Substitutions in a minibinder against a TetR-family regulator

The target was a TetR-family transcriptional regulator from Ktedonobacterales.

Target sequence: MNPKDQRVDAQHNRAAILAAAHDLLSTHKTVSLNAIAKKAGVANGTLYRHFSTREELILELYCHDVQRHADTVDQLLQEMEPLAALRVWIEQLAVYARMKHGLGEALTKAAESNVVQRTYQPVIQALSCLLKKAEDAGQIRSNIIPDDVLLVAGALWRVPQDQAGIKQAERLLDLILRGLR

Starting binder sequence: SDDIDAAWDDLQMLILKAMIASHQAREAIDEALESGELTEEEAKELKKKVFKQLKEQFKEFAKIAEKLEELEQ

Predicted complex (target, then binder):
């Protein structure tokens, strides 16, 4: 196998491991590294070469999901007006923020590293981009502080996930967006 | 339970607030550096203190998360 094929296989393995971890942690409170490797279709040794500990894997999964979400801004802006893109982006962020399994392990590992640059920075930069585009389009007022918008959007984490909660989240998001005009 | 779910929501809000405060402190340090109120060495030392504070907060948050996971079992 030549070096190019080995690099492509390693990229597939890492992505498969993270996807398996995402699926298992979204539905189970405790998930072993062996279960993740089995679902990803990789040997345990292969998983260990990518992630030395469970805490590292969970932290990398959070960082990966954050970056993927931050990266959606460009596509959303190609598909819709900036204020609509902001609405969709905030709705999607709230879904990621409600994932709780493994949070303690991720925080333990994060306390050992400079992870804020890998998580908060991509989110706030993406939000700032959306707000600037909406302002340039005349859809919101100037001088909106992105940190304030993110903090207020955090209220969407507190609504129930039943039908009444879905309607409440829609009303709360409407209030947030109208407050930016 | 509803009490445990509310505690998870409160924890996630505390984490968000800690990240926001850390970010704002770093930006204030950068502004003071650019204005000449701080030297590069002073700004570096203050950023280390901001980072250390966030790490200690994350250790506290991790303990809370572990406790909440125990209570759900």
């Amino acid at each position: 196998m030549n070096p190019k094929d080995q690099r492509v296989d390693a990229q597939h393995n890492r992505a498969a491991i993270l996807a398996a971890a995402h699926d298992l942690l979204s539905t189970h409170k405790t998930v072993s590294l062996n279960a993740i490797a089995k679902k990803a279709g990789v040997a345990n040794g292969t998983l260990y070469r990518h992630f030395s500990t469970r805490e590292e894997l969970i932290l990398e999964l959070y960082c990966h999901d954050v970056q993927r979400h931050a990266d959606t801004v460009d596509q959303l802006l190609q598909e819709m007006e900036p204020l609509a893109a902001l609405r969709v982006w905030i709705e999607q962020l709230a879904v990621y923020a409600r994932m709780k399994h493994g949070l303690g392990e991720a925080l333990t590992k994060a306390a050992e590293s400079n992870v804020v640059q890998r998580t908060y920075q991509p989110v706030i930069q993406a939000l700032s981009c959306l707000l600037k585009k909406a302002e340039d389009a005349g859809q919101i007022r100037s001088n909106i502080i992105p940190d304030d918008v993110l903090l207020v959007a955090g209220a969407l984490w507190r609504v129930p996930q039943d039908q009444a909660g879905i309607k409440q989240a829609e009303r709360l998001l409407d209030l947030i967006l109208r407050g930016l005009r | 339970s509803d009490d445990i779910d509310a505690a998870w929501d409160d924890l996630q809000m505390l984490i968000l607030k800690a990240m926001i405060a850390s970010h704002q402190a770093r930006e204030a340090i950068d502004e003071a550096l650019e204005s000449g109120e701080l030297t590069e060495e002073e700004a570096k030392e203050l950023k280390k203190k901001v980072f250390k504070q966030l790490k200690e907060q994350f250790k506290e948050f991790a303990k809370i998360a572990e406790k909440l996971e125990e209570l759900e079992q």

All structures and binding effects described here were inferred by computation, not observed in experiments.

1. The first candidate changed the binder's isoleucine 20 to valine, glutamine 24 to leucine and lysine 55 to phenylalanine. On the target, Ile20 had packed against Tyr120, Asp147 and Leu151, Gln24 had hydrogen-bonded to Asp147, and Lys55 had touched Ala111. The result was a far poorer predicted binder, and the starting design remained the baseline. No reliable pose emerged. Leucine cannot keep the bond to Asp147, which may have contributed.

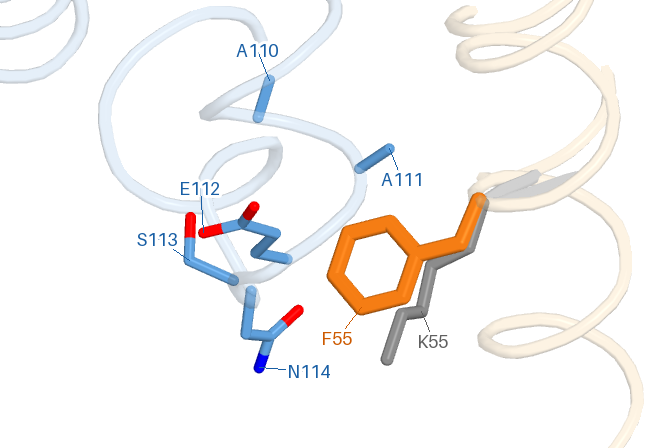
Lysine 55 to phenylalanine, laid onto the baseline's pose near target Ala111 and Asn114, with the old side chain gray, the new one orange and target residues blue. Throughout, dashed lines are the polar contacts of just the one model drawn; the description keeps to bonds found in a majority of the models.

2. Methionine 19 to leucine was paired with glutamate 66 to asparagine. Met19 had rested on the target's Tyr120, while Glu66 had grazed Thr108. This better predicted binder became the baseline. Leu19 still met Tyr120, Asn66 brushed target Gly104 and Glu105, and binder Glu69 gained a hydrogen bond to the target's Gly102 backbone. Either a less flexible side chain at 19 or removal of an acid near Glu105 could have helped.

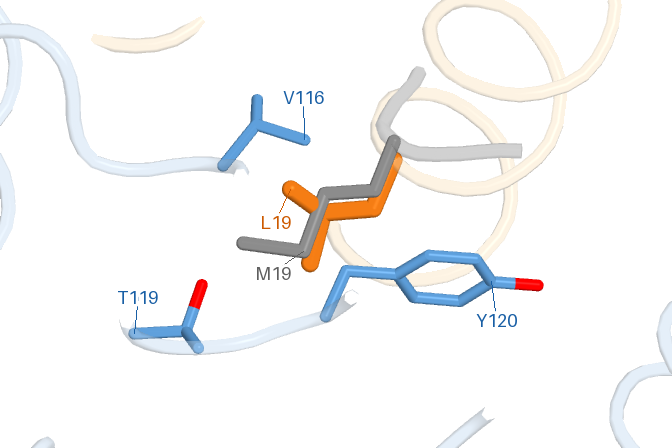
Methionine 19 to leucine, with target Val116, Thr119 and Tyr120.

3. Next came tryptophan 8 to phenylalanine, phenylalanine 51 to leucine and phenylalanine 61 to tyrosine. The old residues had touched, respectively, target Lys100 and Leu103, the loop around Asn114, and, faintly, Leu107. Predicted binding was about equal, so the baseline stayed. Phe8 kept only Lys100, Leu51 lay against Gln117, and Tyr61 remained peripheral. New bonds from binder Glu69 to the target's Leu103 and Gly104 backbone may have offset the reduced packing.

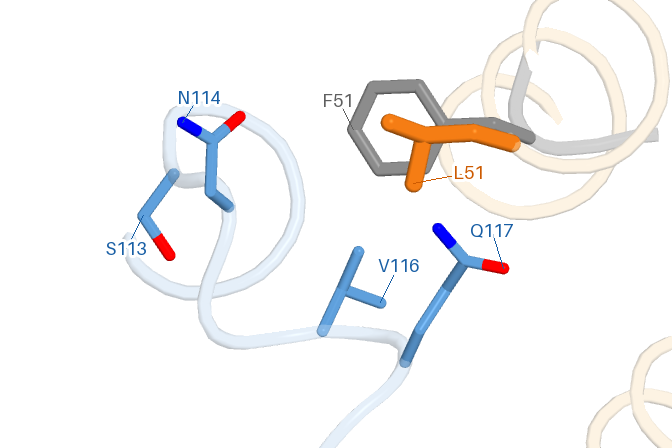
Phenylalanine 51 to leucine, with target Ser113, Asn114 and Gln117.

4. This candidate combined aspartate 5 to glutamate, glutamine 12 to methionine and isoleucine 20 to valine. Asp5 had formed a salt bridge with target Lys100, Gln12 had bonded to the Ala97 and Met99 backbone and touched Trp157, and Ile20 had met Tyr120, Asp147 and Leu151. It was a better predicted binder, and all three substitutions were carried forward. Glu5 and Val20 kept their predecessors' partners, while Met12 packed on Ala97. That pocket may suit a nonpolar chain, though Met12 was not tested alone.

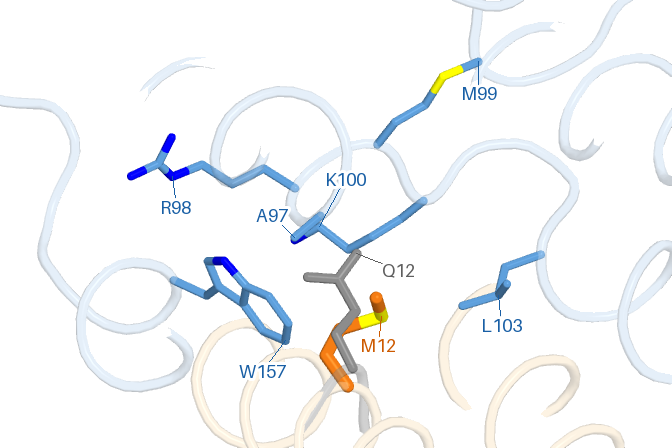
Glutamine 12 to methionine, with target Ala97, Met99 and Trp157.

5. Phenylalanine 51 to asparagine accompanied alanine 65 to phenylalanine. Phe51 had lain against target Asn114 and Gln117, and Ala65 had scarcely reached Leu103, Gly104 and Leu107. A poorer predicted binder resulted and was set aside. Asn51 made no lasting contact. Phe65 packed on Leu103 and Gly104, but binder Trp8, Phe58 and Ala62 each lost packing, suggesting that the ring displaced its neighbours.

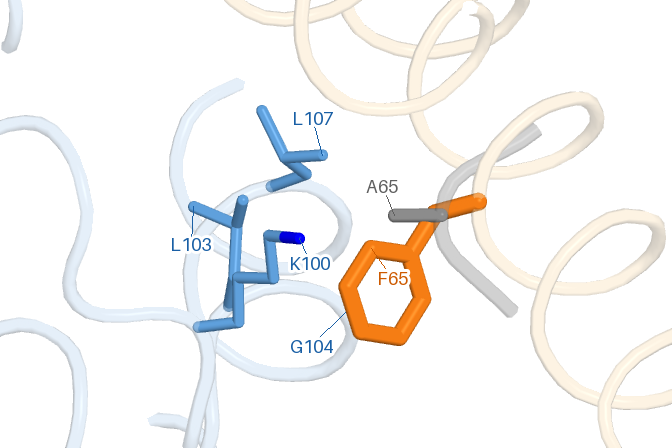
Alanine 65 to phenylalanine, with target Leu103, Gly104 and Leu107.

6. The substitutions here were valine 20 to isoleucine, serine 22 to asparagine and alanine 62 to arginine. Val20 had contacted target Tyr120, Asp147 and Leu151, Ser22 had skimmed Gln117, and Ala62 had sat against Leu107 and Thr108. The candidate was rejected as a much poorer predicted binder, with no dependable pose. Isoleucine had fitted at 20 before, so a long, charged arginine in alanine's small space was a likelier cause.

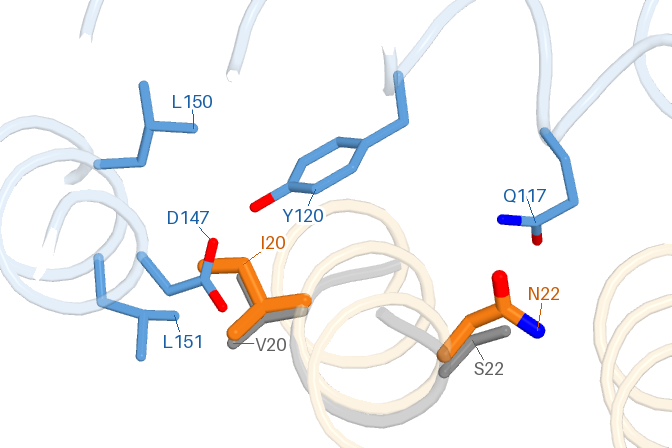
Valine 20 to isoleucine and serine 22 to asparagine, laid onto the baseline's pose near target Gln117, Tyr120 and Leu151.

7. Valine 20 to arginine was tried with glutamate 34 to alanine. Val20 had the same target partners as before, and Glu34 had none that persisted. This comparable predicted binder left the baseline in place. Arg20 packed on target Tyr120 and Leu151 and formed a salt bridge with Asp148, while Ala34 stayed clear. Binder His23 lost its bond to target Asp147, perhaps cancelling any benefit.

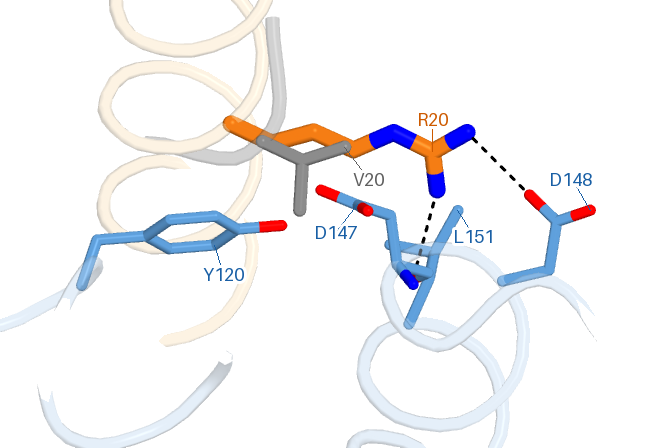
Valine 20 to arginine, with target Tyr120, Asp148 and Leu151.

8. Phenylalanine 51 to valine and alanine 62 to valine altered residues that had touched target Asn114 and Gln117, and Leu107 and Thr108, respectively. The candidate was a far poorer predicted binder and was dropped. Its pose shifted: Val51 lost steady contact, Val62 kept only Thr108, and binder Glu5, Met12 and His23 lost interactions. A branched side chain at 62 may have wedged the helices apart, although shortening residue 51 could also have mattered.

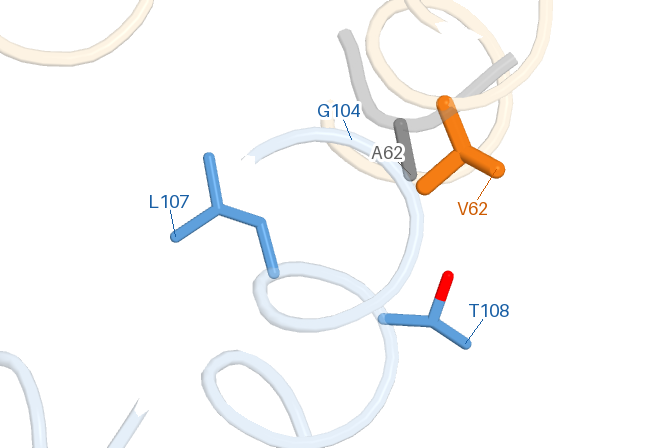
Alanine 62 to valine, with target Gly104, Leu107 and Thr108.

9. Methionine 13 to threonine, phenylalanine 51 to tyrosine and glutamate 72 to leucine were made together. On the target, Met13 had covered Gly154, Phe51 had met Asn114 and Gln117, and Glu72 had grazed Lys29. Neither a better nor a poorer predicted binder emerged, and the baseline held. Thr13 hydrogen-bonded to target Arg158, Tyr51 bonded to the Ser113 and Asn114 backbone, and Leu72 had no steady partner. The new bonds may only have replaced bonds to water.

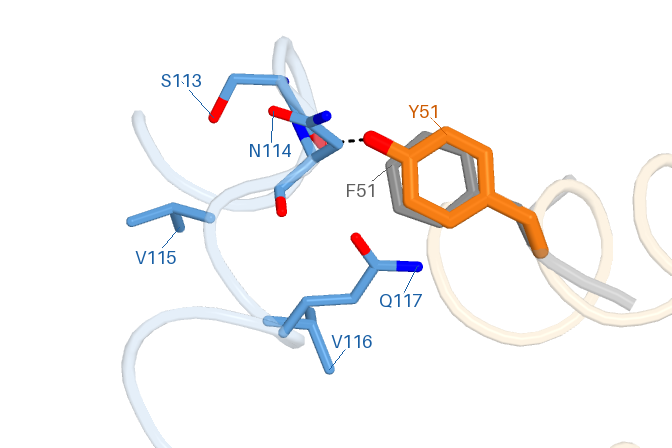
Phenylalanine 51 to tyrosine, with target Ser113, Asn114 and Gln117.

10. This candidate carried glutamine 24 to leucine, lysine 59 to arginine and alanine 65 to isoleucine. Gln24 had only just reached target Asp147 and Asp148, Lys59 had packed on Ala111, and Ala65 had bordered Leu103, Gly104 and Leu107. It proved a much poorer predicted binder and was discarded, lacking a credible pose. Leucine beside the aspartates and crowding at 65 were both plausible causes.

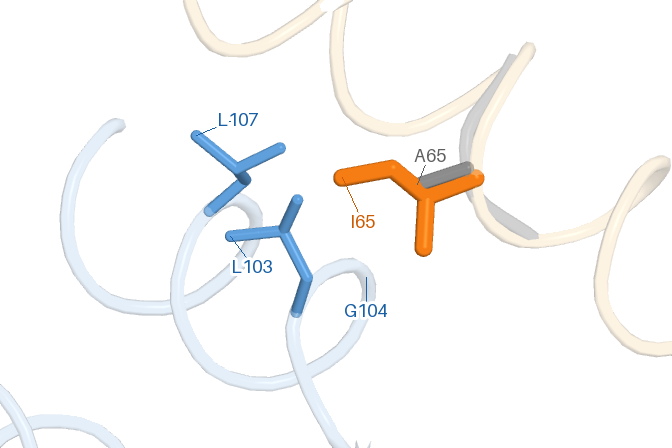
Alanine 65 to isoleucine, laid onto the baseline's pose near target Leu103, Gly104 and Leu107.

11. Methionine 13 to glycine and phenylalanine 51 to isoleucine replaced residues that had touched target Gly154, and Asn114 and Gln117, respectively. The outcome was a similar predicted binder, which was not adopted. Gly13 made no stable contact, Ile51 retained Gln117, and binder Lys55 gained a hydrogen bond to target Asn114. Met13 therefore seemed dispensable.

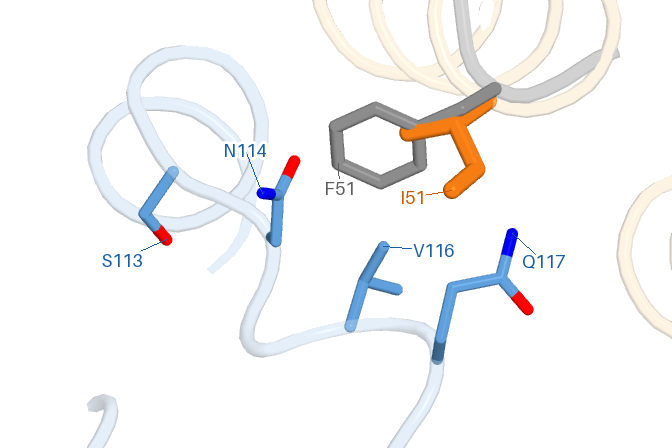
Phenylalanine 51 to isoleucine, with target Asn114, Val116 and Gln117.

12. Aspartate 9 to serine, methionine 12 to glutamate and lysine 59 to isoleucine followed. The old side chains had packed on target Arg158, Ala97 and Ala111, in that order. This far poorer predicted binder did not replace the baseline, and no trustworthy pose was found. Burying a charge at 12 was probably costly, though the other substitutions could have shared the blame.

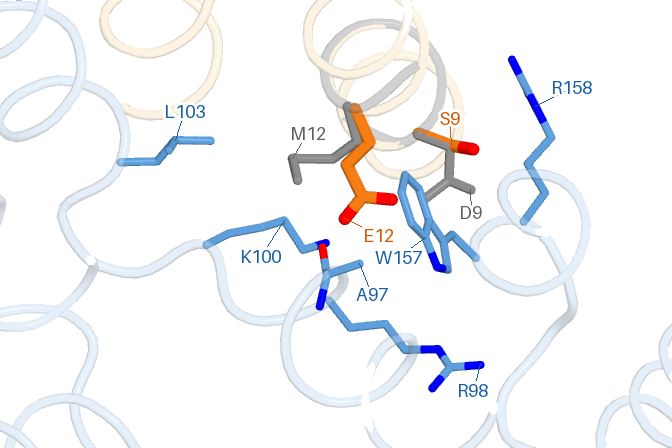
Methionine 12 to glutamate and aspartate 9 to serine, laid onto the baseline's pose near target Ala97, Trp157 and Arg158.

13. Valine 20 to glutamine was combined with serine 22 to alanine and histidine 23 to tyrosine. Val20 had met target Tyr120, Asp147 and Leu151, and Ser22 had brushed Gln117. His23 had packed on Tyr120, Ile124 and Asp147, also bonding to the last. The candidate was a better predicted binder and became the baseline. Gln20 kept valine's packing and added hydrogen bonds to Tyr120 and the Asp147 backbone. Tyr23 spread across target Val116, Tyr120, Gln121 and Ile124, while Ala22 grazed Val116. The added bonds and broader ring plausibly both helped.

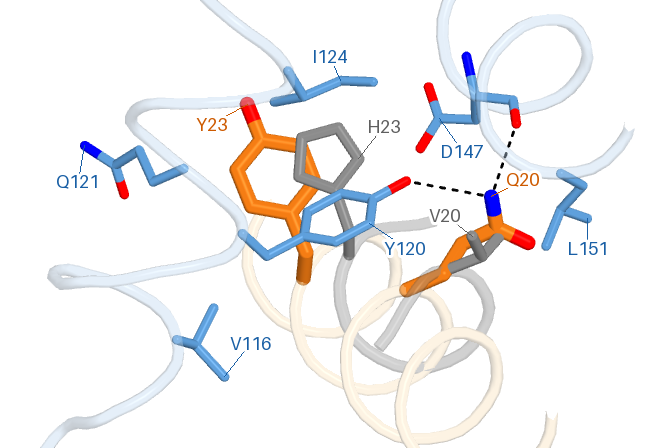
Histidine 23 to tyrosine and valine 20 to glutamine, with target Tyr120, Ile124 and Asp147.

14. Leucine 11 to glutamine, glutamine 24 to methionine and leucine 54 to valine were introduced together. Gln24 had hydrogen-bonded to target Asp147, Leu11 had skimmed Leu103, and Leu54 had skimmed Val115 and Val116. A much poorer predicted binder resulted, so the baseline stood. It had no reliable pose, perhaps because the Asp147 bond was lost or because the leucines had supported the binder's fold.

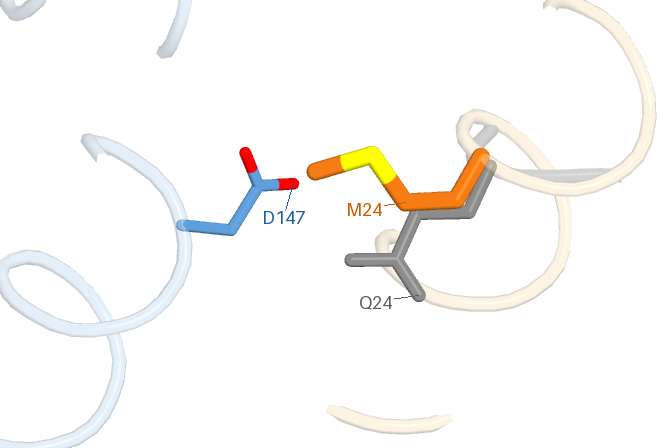
Glutamine 24 to methionine, laid onto the baseline's pose near target Asp147.

15. The next candidate changed glutamine 20 to valine, glutamine 24 to valine and alanine 65 to glutamine. Both original glutamines had bonded to target Asp147, Gln20 also to Tyr120, while Ala65 had lightly touched Leu103, Gly104 and Leu107. It was a far poorer predicted binder and was not kept. No convincing pose remained. Valine had been tolerated at 20, which cast more suspicion on positions 24 and 65.

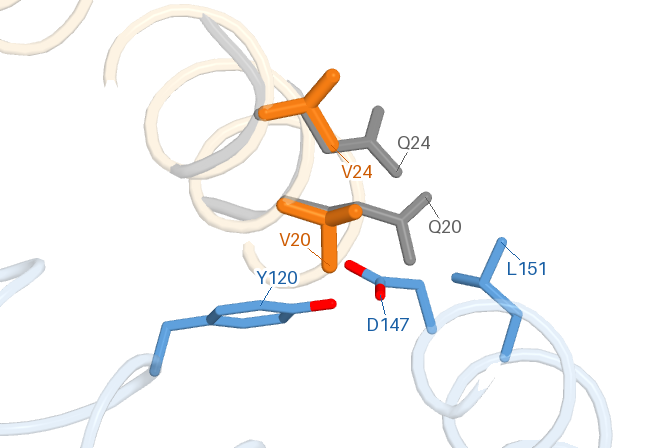
Glutamine 20 to valine and glutamine 24 to valine, laid onto the baseline's pose near target Tyr120, Asp147 and Leu151.

16. Leucine 16 to methionine was paired with phenylalanine 58 to valine. Leu16 had nestled among target Tyr120, Leu150, Leu151 and Trp157, and Phe58 against Leu107, Ala110, Ala111 and Val115. The pair gave a poorer predicted binder, leaving the baseline unchanged. Met16 lost Tyr120, and Val58 lost Ala111 and Val115. New contacts at the edges apparently could not make up for thinner central packing.

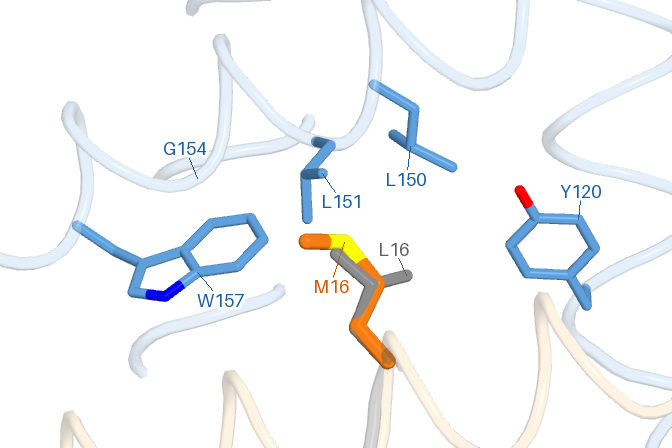
Leucine 16 to methionine, with target Tyr120, Leu150, Leu151 and Trp157.

Candidate 13 was the best overall, a far better predicted binder than the starting design, with a confidently modelled interface. It differed from the start at Glu5, Met12, Leu19, Gln20, Ala22, Tyr23 and Asn66.

Final binder sequence: SDDIEAAWDDLMMLILKALQAAYQAREAIDEALESGELTEEEAKELKKKVFKQLKEQFKEFAKIANKLEELEQ

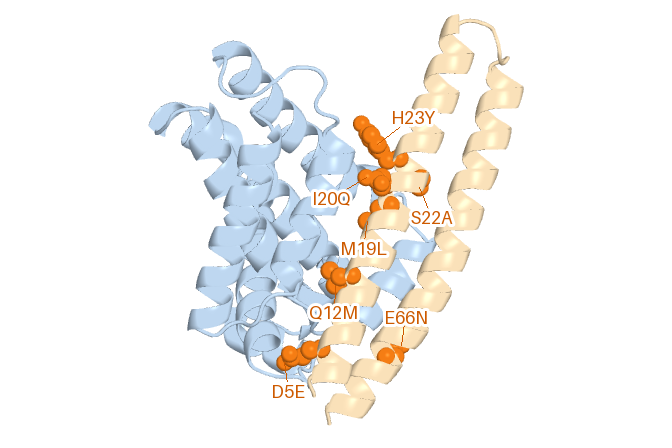
The final complex, with the target pale blue, the binder pale orange and side chains differing from the start as orange spheres.

The predictions favored a nonpolar centre on the binder: Met12 against target Ala97 and Trp157, Leu16 among Tyr120, Leu150, Leu151 and Trp157, Leu19 and an aromatic Tyr23 over Val116 and Tyr120, and a large Phe58 across Leu107 to Val115. Around it they favored polar partners, with Gln20 and Gln24 bonding to target Asp147. The binder's Asp9 and Asp10 paired with target Lys100 and Arg158, and its Glu69 with the Gly102 backbone. Binder position 13 was permissive, and 51 accepted aromatics, leucine or isoleucine.

Poorer predictions accompanied anything larger than alanine at binder positions 62 and 65, nonpolar residues at 24, an acid at 12, small residues at 51 or 58, and replacement of Lys59. Since every candidate carried several substitutions, these preferences remain inferences from combinations.